The binder covers a patch made from two kinds of surface. Helix faces supply greasy spots edged with acidic and basic side chains, and nearby loops offer exposed backbone, more positive charge and the tail end of the chain. A good partner therefore needs greasy contacts, well-placed charges and polar groups that can reach backbone.

The target is an HTH arsR-type domain-containing protein from Candidatus Lokiarchaeota archaeon; ArsR-type proteins are typically DNA-binding transcription regulators. Everything said here about structure and binding comes from computer prediction, and nothing has been measured.

Target sequence: MSETKRILIEFLKVLADQTRLDILQMLQNKRRPSSEIQKALDKSQSTISQHLKSLNSLNLITYDRINNIKYYRISNDEIFKLLIDIKSFIANISKEKFKDRRNEDILDTLF

The binder is a nanobody, numbered sequentially along the chain shown.

Starting binder sequence: QVQLQESGGGLVQPGGSLRLSCAASGTERPIFYMGWYRQAPGKERELVASILKDGSAKYAESVEGRFTISRDNVKNTLYLQMNSLKPEDTAMYYCRDNIQKSWGQGTQVTVSS

Backbone model:
Amino acid sequence: MSETKRILIEFLKVLADQTRLDILQMLQNKRRPSSEIQKALDKSQSTISQHLKSLNSLNLITYDRINNIKYYRISNDEIFKLLIDIKSFIANISKEKFKDRRNEDILDTLF
Amino acid sequence: QVQLQESGGGLVQPGGSLRLSCAASGTERPIFYMGWYRQAPGKERELVASILKDGSAKYAESVEGRFTISRDNVKNTLYLQMNSLKPEDTAMYYCRDNIQKSWGQGTQVTVSS
Repeated sequence: MSETKRILIEFLKVLADQTRLDILQMLQNKRRPSSEIQKALDKSQSTISQHLKSLNSLNLITYDRINNIKYYRISNDEIFKLLIDIKSFIANISKEKFKDRRNEDILDTLF
Repeated sequence: QVQLQESGGGLVQPGGSLRLSCAASGTERPIFYMGWYRQAPGKERELVASILKDGSAKYAESVEGRFTISRDNVKNTLYLQMNSLKPEDTAMYYCRDNIQKSWGQGTQVTVSS
């Protein structure tokens, strides 16, 4: 398996998780401490810590340290363009199954 | 969380123009993906136009050529310029953060003689 293919598979595996996509969604508008993410997603500290580590390992998120507290943020918001493009592709390949692609566009949201 | 406040709606005659604004607050960065939606009485809410942070825009077929979506990333403000208005454009217009899935309160547009 080529190095490029191995990296692609690892990247796709990190994105293939509802909680990690929810974290990315939360961090789009501002940086947040882990405690806020835990509360918002109703997940344990250990669960959120594992997800943050996974996202950080691919440099999808990073953090600033303010008063000795980590505030997580998106590293490069072009990840949202990628996710939007993926959703558009999925809608496009389903086009022949539905009478009106317009109905899918009405529900055109990132998450 | 992000707070969205629409303004600029009103009563206008057919063929007239209005400019809607949506001010975003509670955010540290430009909202990546936003849209204008509308809901006429007895109908479901529908997409009017959407826009990415880089200015790339999409329009519903019914408004293309007449409406223009735009944004100011410094002011965190979304706009909808509505020209050549028709009675069919009468609806409550909503601003949406399409990543957070949050809505503004809406502003009424009424096109009537």

In the starting model, the binder's CDR1 runs along the target's loop at N29, K30 and R31, with binder F32 set against target Q28, D77, F80, K81 and I84. CDR2 lies near K81 and D77. CDR3 reaches Q25, L110 and F111. Each variant below is compared with the working design, which changes only when a variant is predicted to do better.

### CDR3: K101N

Does the K101N variant outperform the working design at binding? Yes, it is predicted to outperform it. Binder K101 bonds through its side chain to the backbone of target F111 and also rests against that residue. N101 keeps the hydrogen bond but gives up the rest of the contact. The contacts alone show no gain; perhaps a shorter, uncharged side chain makes the same bond at less cost. The working design now carries N101.

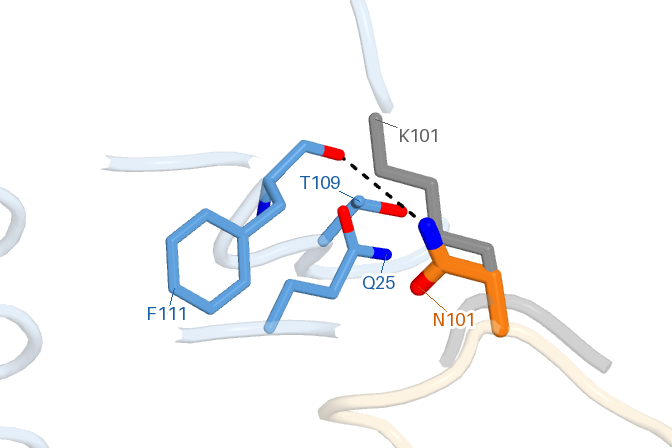
K101N, with the old side chain in gray, the new one in orange and target residues Q25, T109 and F111 in blue. These views use one predicted model apiece and draw its polar contacts as dashes; the text counts only contacts that most of the models share.

### CDR2: L52Q and S56D

Could L52Q and S56D together boost the binder's avidity for the target? Yes, they likely boost binding, by the model's estimate. Binder L52 lies against target K81, while S56 has no lasting contact. Q52 hydrogen-bonds to K81 and touches I84, and D56 forms a salt bridge with K81, as does the neighboring D54. A plausible reason is that polar and acidic groups suit a lysine better than a greasy one does. The mutations arrive together, so neither can claim the gain. Both are carried forward.

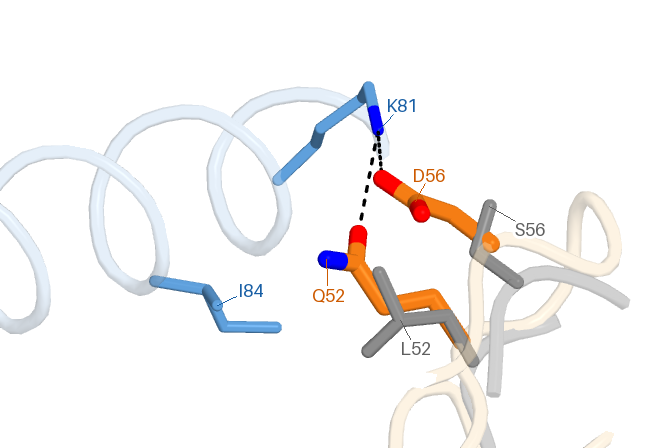
L52Q and S56D beside target residues K81 and I84.

### CDR1 and CDR2: Y33N and D54T

With respect to the target, does the variant with Y33N and D54T bind more tightly than the working design? No; predicted binding is far weaker. Binder Y33 lies against target I84 and D108 and hydrogen-bonds to D108, while D54 pairs with K81. For the variant, the model finds no arrangement it trusts, so there are no new contacts to read. N33 lacks the aromatic ring and T54 lacks the negative charge; either loss could matter, and the pair doesn't say which. The working design stays as it is.

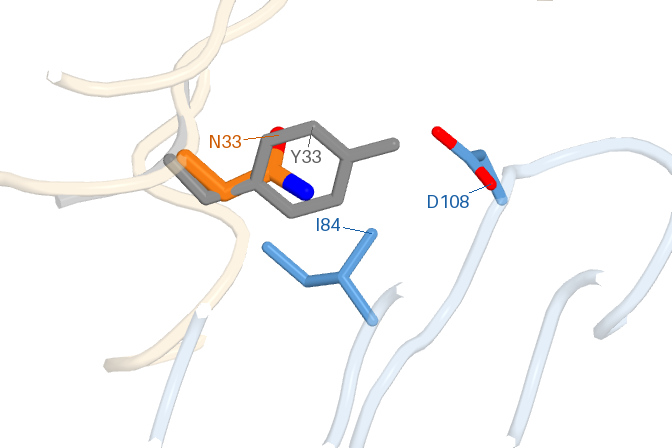
Y33N laid onto the earlier design's pose, near target residues I84 and D108.

### CDR1 and CDR3: Y33G and Q100F

Does the variant with Y33G and Q100F weaken or strengthen the association of the binder with the target? It weakens it, by a wide margin in the prediction. G33 has no side chain to replace the tyrosine ring against I84 and D108. At the other site, Q100 uses its side chain to bond to the backbone of target Q25, which phenylalanine cannot do. Again no reliable pose emerges, so these losses are only likely causes, and they can't be separated. Neither mutation is kept.

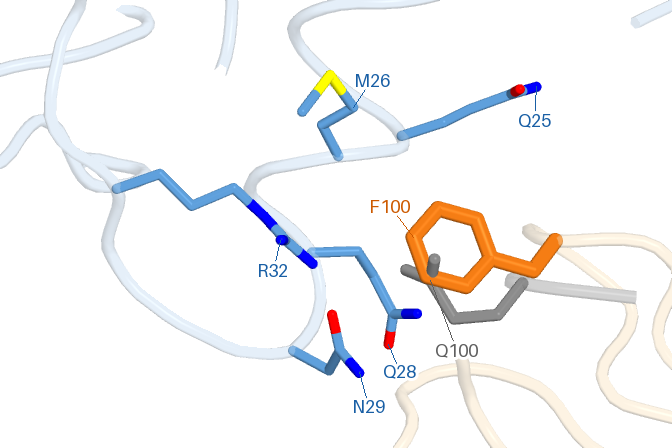
Q100F near target residues Q25, M26, Q28, N29 and R32.

### CDR2 and CDR3: D56P and N98D

Does the variant with D56P and N98D outperform the working design? No, it is predicted to underperform. P56 cannot pair with target K81, and the K81 contacts of binder Q52 and D54 vanish too. In CDR3, N98 sits at the edge of D108 and L110; D98 brings a negative charge close to the negative D108. Lost attraction at one site and added repulsion at the other both fit the result, though their shares are unknown. The working design keeps D56 and N98.

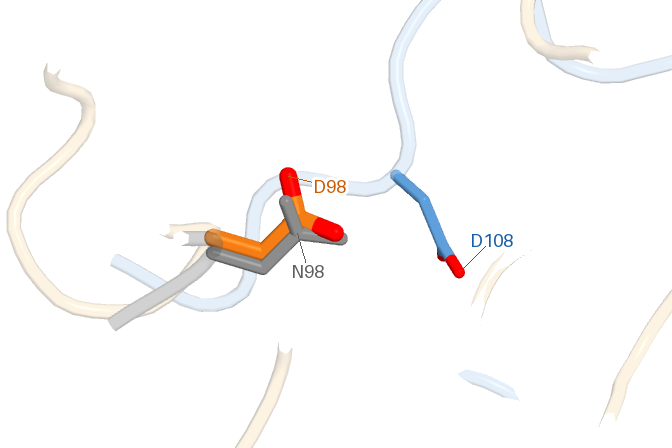
N98D beside target residue D108.

### CDR2: Q52F

Could Q52F boost the avidity of the binder for the target? No, it likely reduces binding, and the predicted drop is large. F52 lies against target K81 and I84, so it has plenty of contact, but the hydrogen bond from Q52 to K81 is gone. Elsewhere, binder F32 loses its touch on I84 and S50 its bond to D108, while R29 gains a salt bridge with D77. The bulky, nonpolar ring may displace its neighbors without meeting the lysine's polar needs. Q52 stays.

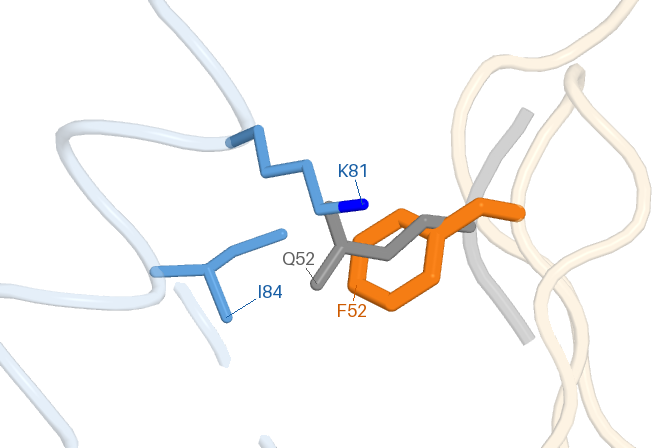
Q52F beside target residues K81 and I84.

### CDR1 and CDR3: F32L, Y33I and I99T

With respect to the target, does the variant with F32L, Y33I and I99T bind more tightly than the working design? No; binding is predicted to be much weaker. These three positions supply much of the greasy contact: F32 spans Q28 to I84 on the target, Y33 meets I84 and D108, and I99 sits among Q25, Q28, F80 and F111. The variant swaps two aromatic rings for smaller aliphatic groups and isoleucine for a smaller, more polar residue. Its pose can't be trusted, so the blame stays shared. None of the three is kept.

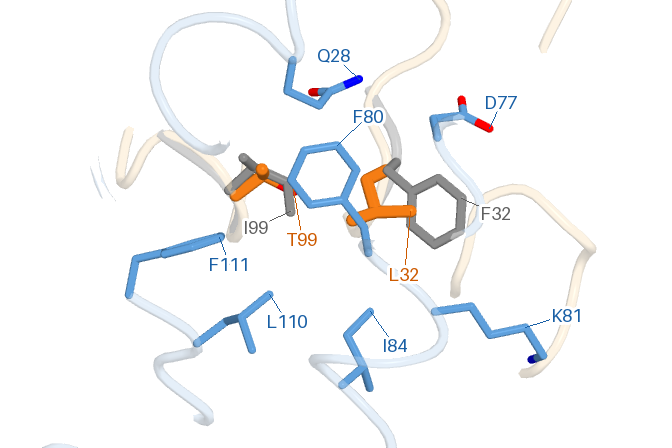
F32L and I99T laid onto the earlier design's pose, with target residues Q28, D77, F80, K81, I84, L110 and F111.

### CDR1 and CDR3: R29Q, I99V and Q100K

Does the variant with R29Q, I99V and Q100K weaken or strengthen the association of the binder with the target? The prediction is that it weakens it. Q29 still touches target N29 but leaves Q28. V99 keeps its backbone bond to Q25 and gains L110, yet loses contact with F80. K100 gives up the side-chain bond to the backbone of Q25 and places its positive charge near target R32. That repulsion is a reasonable suspect, though the other two mutations may contribute. The working design is unchanged.

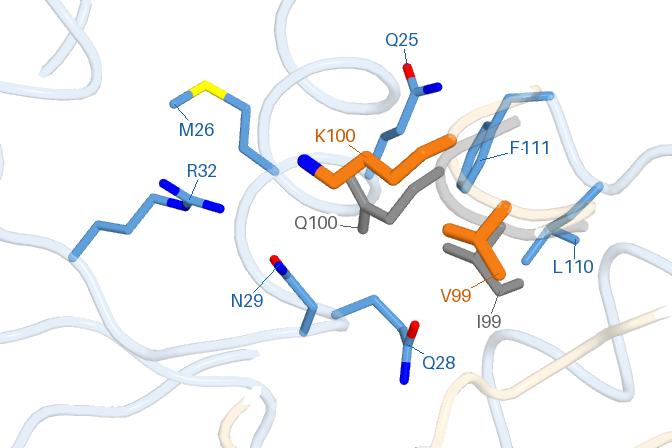
I99V and Q100K near target residues Q25, M26, Q28, N29, R32, L110 and F111.

### CDR3: N98L

Does the N98L variant outperform the working design? No, the two are predicted to perform alike. Binder N98 has only a glancing contact with target D108 and L110. L98 lies against T109 and forms a backbone-to-backbone bond with L110, while I99 now reaches L110 as well. In exchange, Y33 loses both its bond and its contact with D108. The gains and losses may simply cancel. The working design keeps N98.

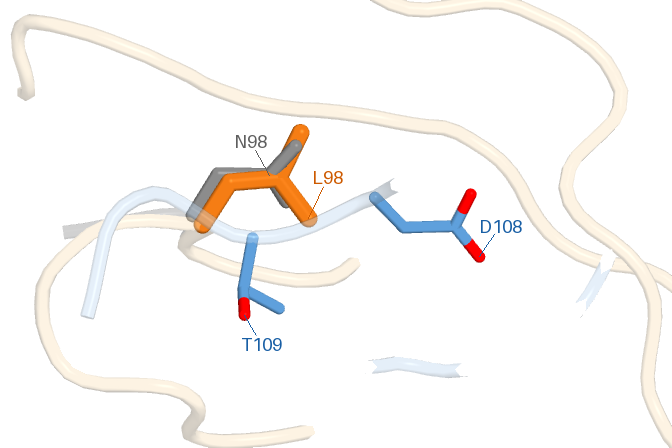
N98L beside target residues D108 and T109.

### CDR1: I31V, F32L and Y33L

Could I31V, F32L and Y33L together boost the binder's avidity for the target? No, they likely reduce binding severely. I31 only grazes target Q28, so I31V looks like the mildest change. F32 and Y33 both lose aromatic rings that meet the helix around F80 and I84. Leucine is greasy but lacks a ring's flat, broad face, which may be why it makes a poor substitute. With no dependable pose and three mutations at once, that remains a guess. All three are dropped.

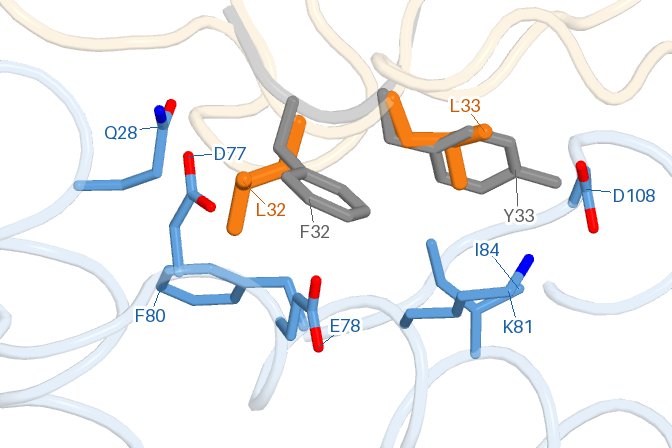
F32L and Y33L laid onto the earlier design's pose, with target residues Q28, D77, E78, F80, K81, I84 and D108.

### CDR1 and CDR2: T27Y, E28D and D56A

With respect to the target, does the variant with T27Y, E28D and D56A bind more tightly than the working design? No; the model expects weaker binding. Y27 trades a side-chain bond to the backbone of target N29 for surface contact with the same residue. D28 repeats every contact E28 makes with N29, K30 and R31. A56 has no charge to offer K81, and Q52 and D54 lose their K81 contacts as well. Lost charge pairing at K81 is the likeliest reason, but the trial doesn't isolate it. Nothing is carried forward.

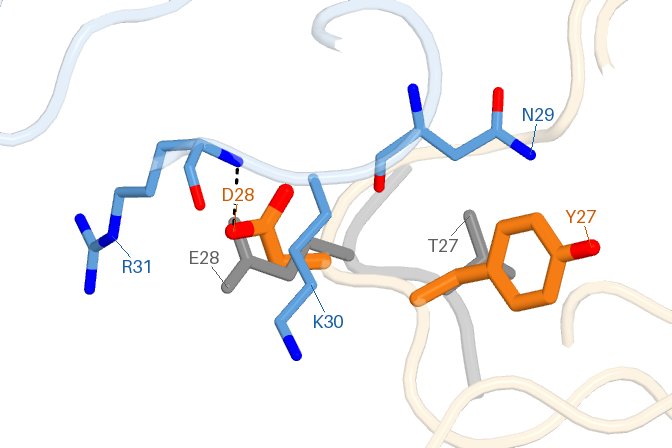
T27Y and E28D near target residues N29, K30 and R31.

### CDR1 and CDR2: E28A, I31M and D54N

Does the variant with E28A, I31M and D54N weaken or strengthen the association of the binder with the target? It weakens it greatly, according to the prediction. E28 bonds through its side chain to the backbone of target R31 and lies along K30; D54 pairs with K81. A28 and N54 remove two negative charges that face a positively charged surface, a plausible cause. I31M changes a residue with little contact. The pose is unreliable, so no single mutation can be singled out. The working design stands.

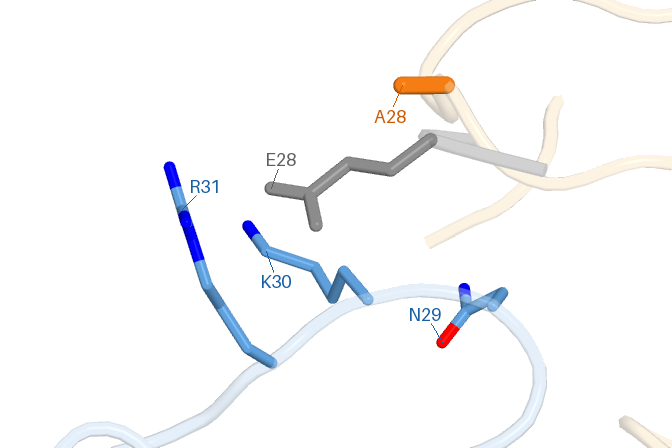
E28A laid onto the earlier design's pose, near target residues N29, K30 and R31.

### CDR1 and CDR3: I31T, R96L and N101D

Does the variant with I31T, R96L and N101D outperform the working design? No, it is predicted to underperform badly. Binder R96 bonds to target T109 and to the backbone of L107; L96 merely brushes T109. D101 loses the bond to the backbone of F111 and ends up at the edge of Q25. T31 touches as little as I31 does. The loss of polar bonds in CDR3 probably hurts, though which mutation matters most is open. None is kept.

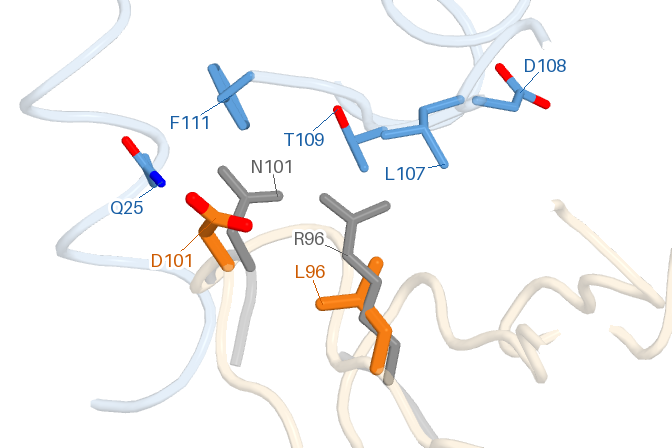
R96L and N101D near target residues Q25, L107, D108, T109 and F111.

### CDR1: E28D and I31L

Could E28D and I31L together boost the avidity of the binder for the target? No, binding likely stays level. D28 keeps the contacts of E28 with target N29, K30 and R31 and adds a salt bridge with R31. L31 rests against N29, where I31 only grazes Q28. Both swaps preserve character, acid for acid and greasy for greasy, which may be why so little changes. The working design keeps E28 and I31.

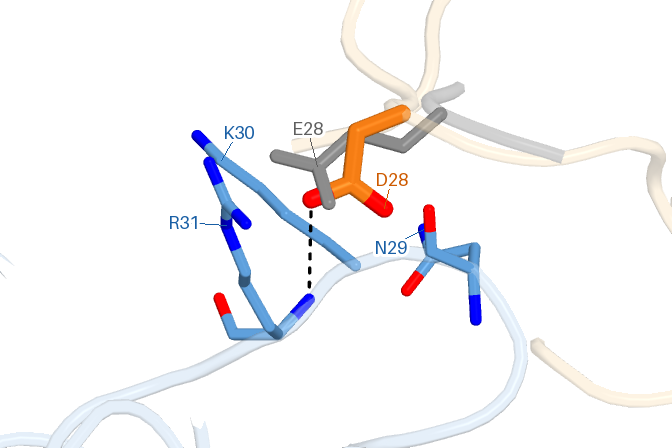
E28D near target residues N29, K30 and R31.

### CDR1: I31N

With respect to the target, does the I31N variant bind more tightly than the working design? No; predicted binding is far weaker. I31 has almost no contact to lose, yet the whole pose shifts. Binder V2 and T27 let go of target N29, and P30 loses its backbone bond to Q28. Direct contacts don't explain so large an effect. Position 31 may need a greasy side chain to hold the loop's shape, which polar asparagine would disturb. I31 stays.

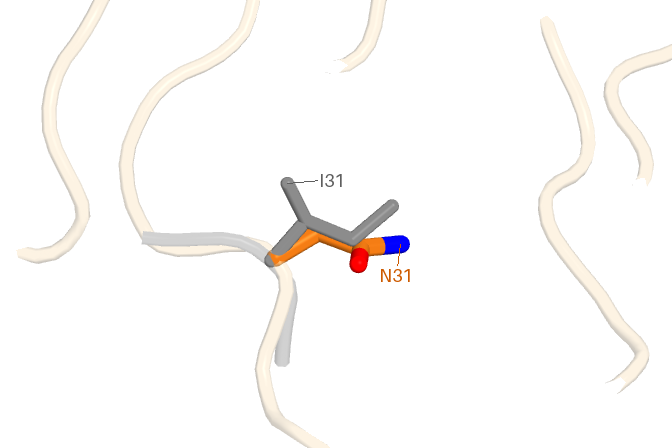
I31N, with the old binder laid onto the new pose and no target residue close enough to be drawn.

### CDR1: R29G, P30E and F32P

Does the variant with R29G, P30E and F32P weaken or strengthen the association of the binder with the target? It weakens it, and the predicted loss is large. G29 leaves target Q28 and N29, and E30 loses the backbone bond to Q28. P32 still meets Q28 and F80 but no longer touches D77, K81 or I84. The smaller, ringless proline covers less of the helix, a likely contributor, though three neighboring mutations can't be told apart. All are dropped.

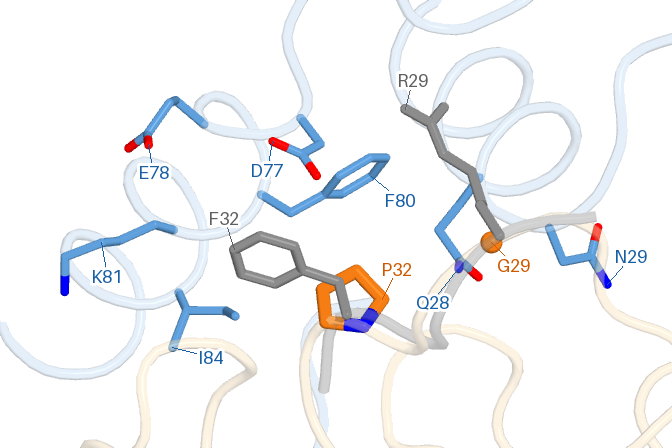
R29G and F32P near target residues Q28, N29, D77, E78, F80, K81 and I84.

### CDR1 and CDR3: R29G, Y33F and N98L

Does the variant with R29G, Y33F and N98L outperform the working design? Yes, it is predicted to outperform it. G29 gives up its contacts with target Q28 and N29. F33 keeps its ring on I84 but not the bond to D108, which binder Y37 now makes instead. L98 lies against T109 and pairs backbone to backbone with L110. N98L alone leaves binding level, so the gain depends on R29G, Y33F or the combination; the contacts don't settle which. All three join the working design.

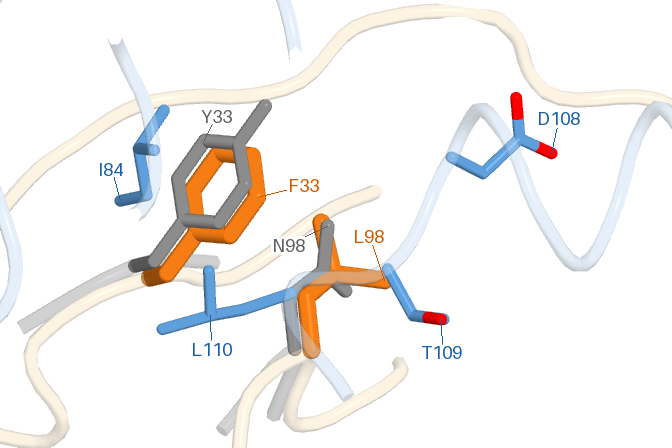
Y33F and N98L near target residues I84, D108, T109 and L110.

### CDR1 and CDR3: P30S and N101Q

Could P30S and N101Q together boost the avidity of the binder for the target? No, they likely reduce binding. S30 loses the backbone bond that P30 makes to target Q28. Q101 still rests against T109, but its longer side chain no longer bonds to the backbone of F111. Two lost hydrogen bonds fit the weaker prediction, without showing which counts more. The working design keeps P30 and N101.

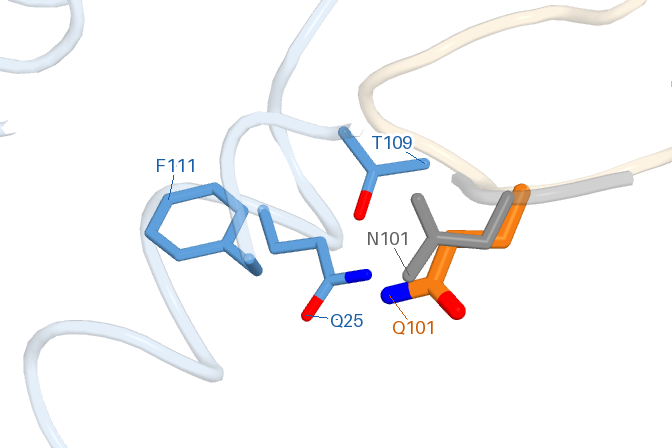
N101Q near target residues Q25, T109 and F111.

### The resulting design

The best design overall is the working design as it now stands, with R29G, Y33F, L52Q, S56D, N98L and K101N. It is predicted to bind far better than the starting binder, and its modelled interface is confident.

Final binder sequence: QVQLQESGGGLVQPGGSLRLSCAASGTEGPIFFMGWYRQAPGKERELVASIQKDGDAKYAESVEGRFTISRDNVKNTLYLQMNSLKPEDTAMYYCRDLIQNSWGQGTQVTVSS

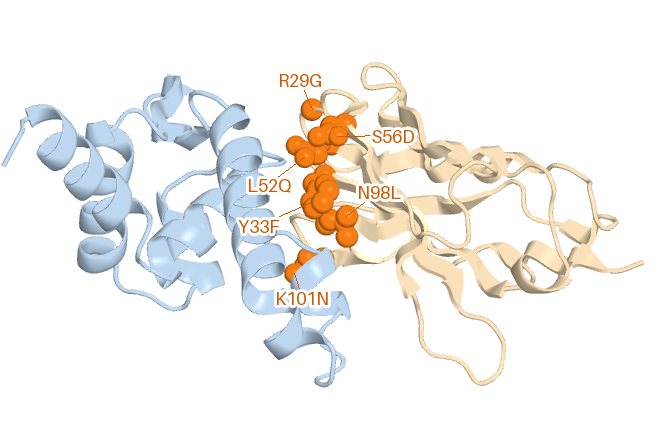
The whole final complex, with the target in pale blue, the binder in pale orange and the side chains that differ from the start as orange spheres.

### What this target wants from a binder

For the helix around F80 and I84, the predictions favor aromatic rings at binder positions 32 and 33. F32 is never improved on, and position 33 accepts phenylalanine in place of tyrosine. Smaller or ringless replacements appear only in variants that fall far behind, always alongside other mutations. Isoleucine at 99 also looks well suited, though its replacements are never tested alone.

Around K81, the predictions favor acids at 54 and 56, with glutamine at 52. Variants lacking either acid do worse, but never as single changes. Q52F, tested alone, is a clear warning against a bulky aromatic there.

Along the loop at N29 to R31, an acid at 28 fits, and aspartate seems as acceptable as glutamate. Position 31 touches little yet favors a greasy residue: I31N alone is very costly, while leucine is tolerated. P30 is best left in place.

In CDR3, N101 is favored for its bond to the backbone of F111, and Q100 for its bond to the backbone of Q25. R96 also appears useful, forming a salt bridge with D105 in the final model. Leucine suits 98, while an acid there risks repulsion from D108, just as a lysine at 100 risks repulsion from R32. Glycine at 29 belongs to the best design, but its own contribution remains unknown.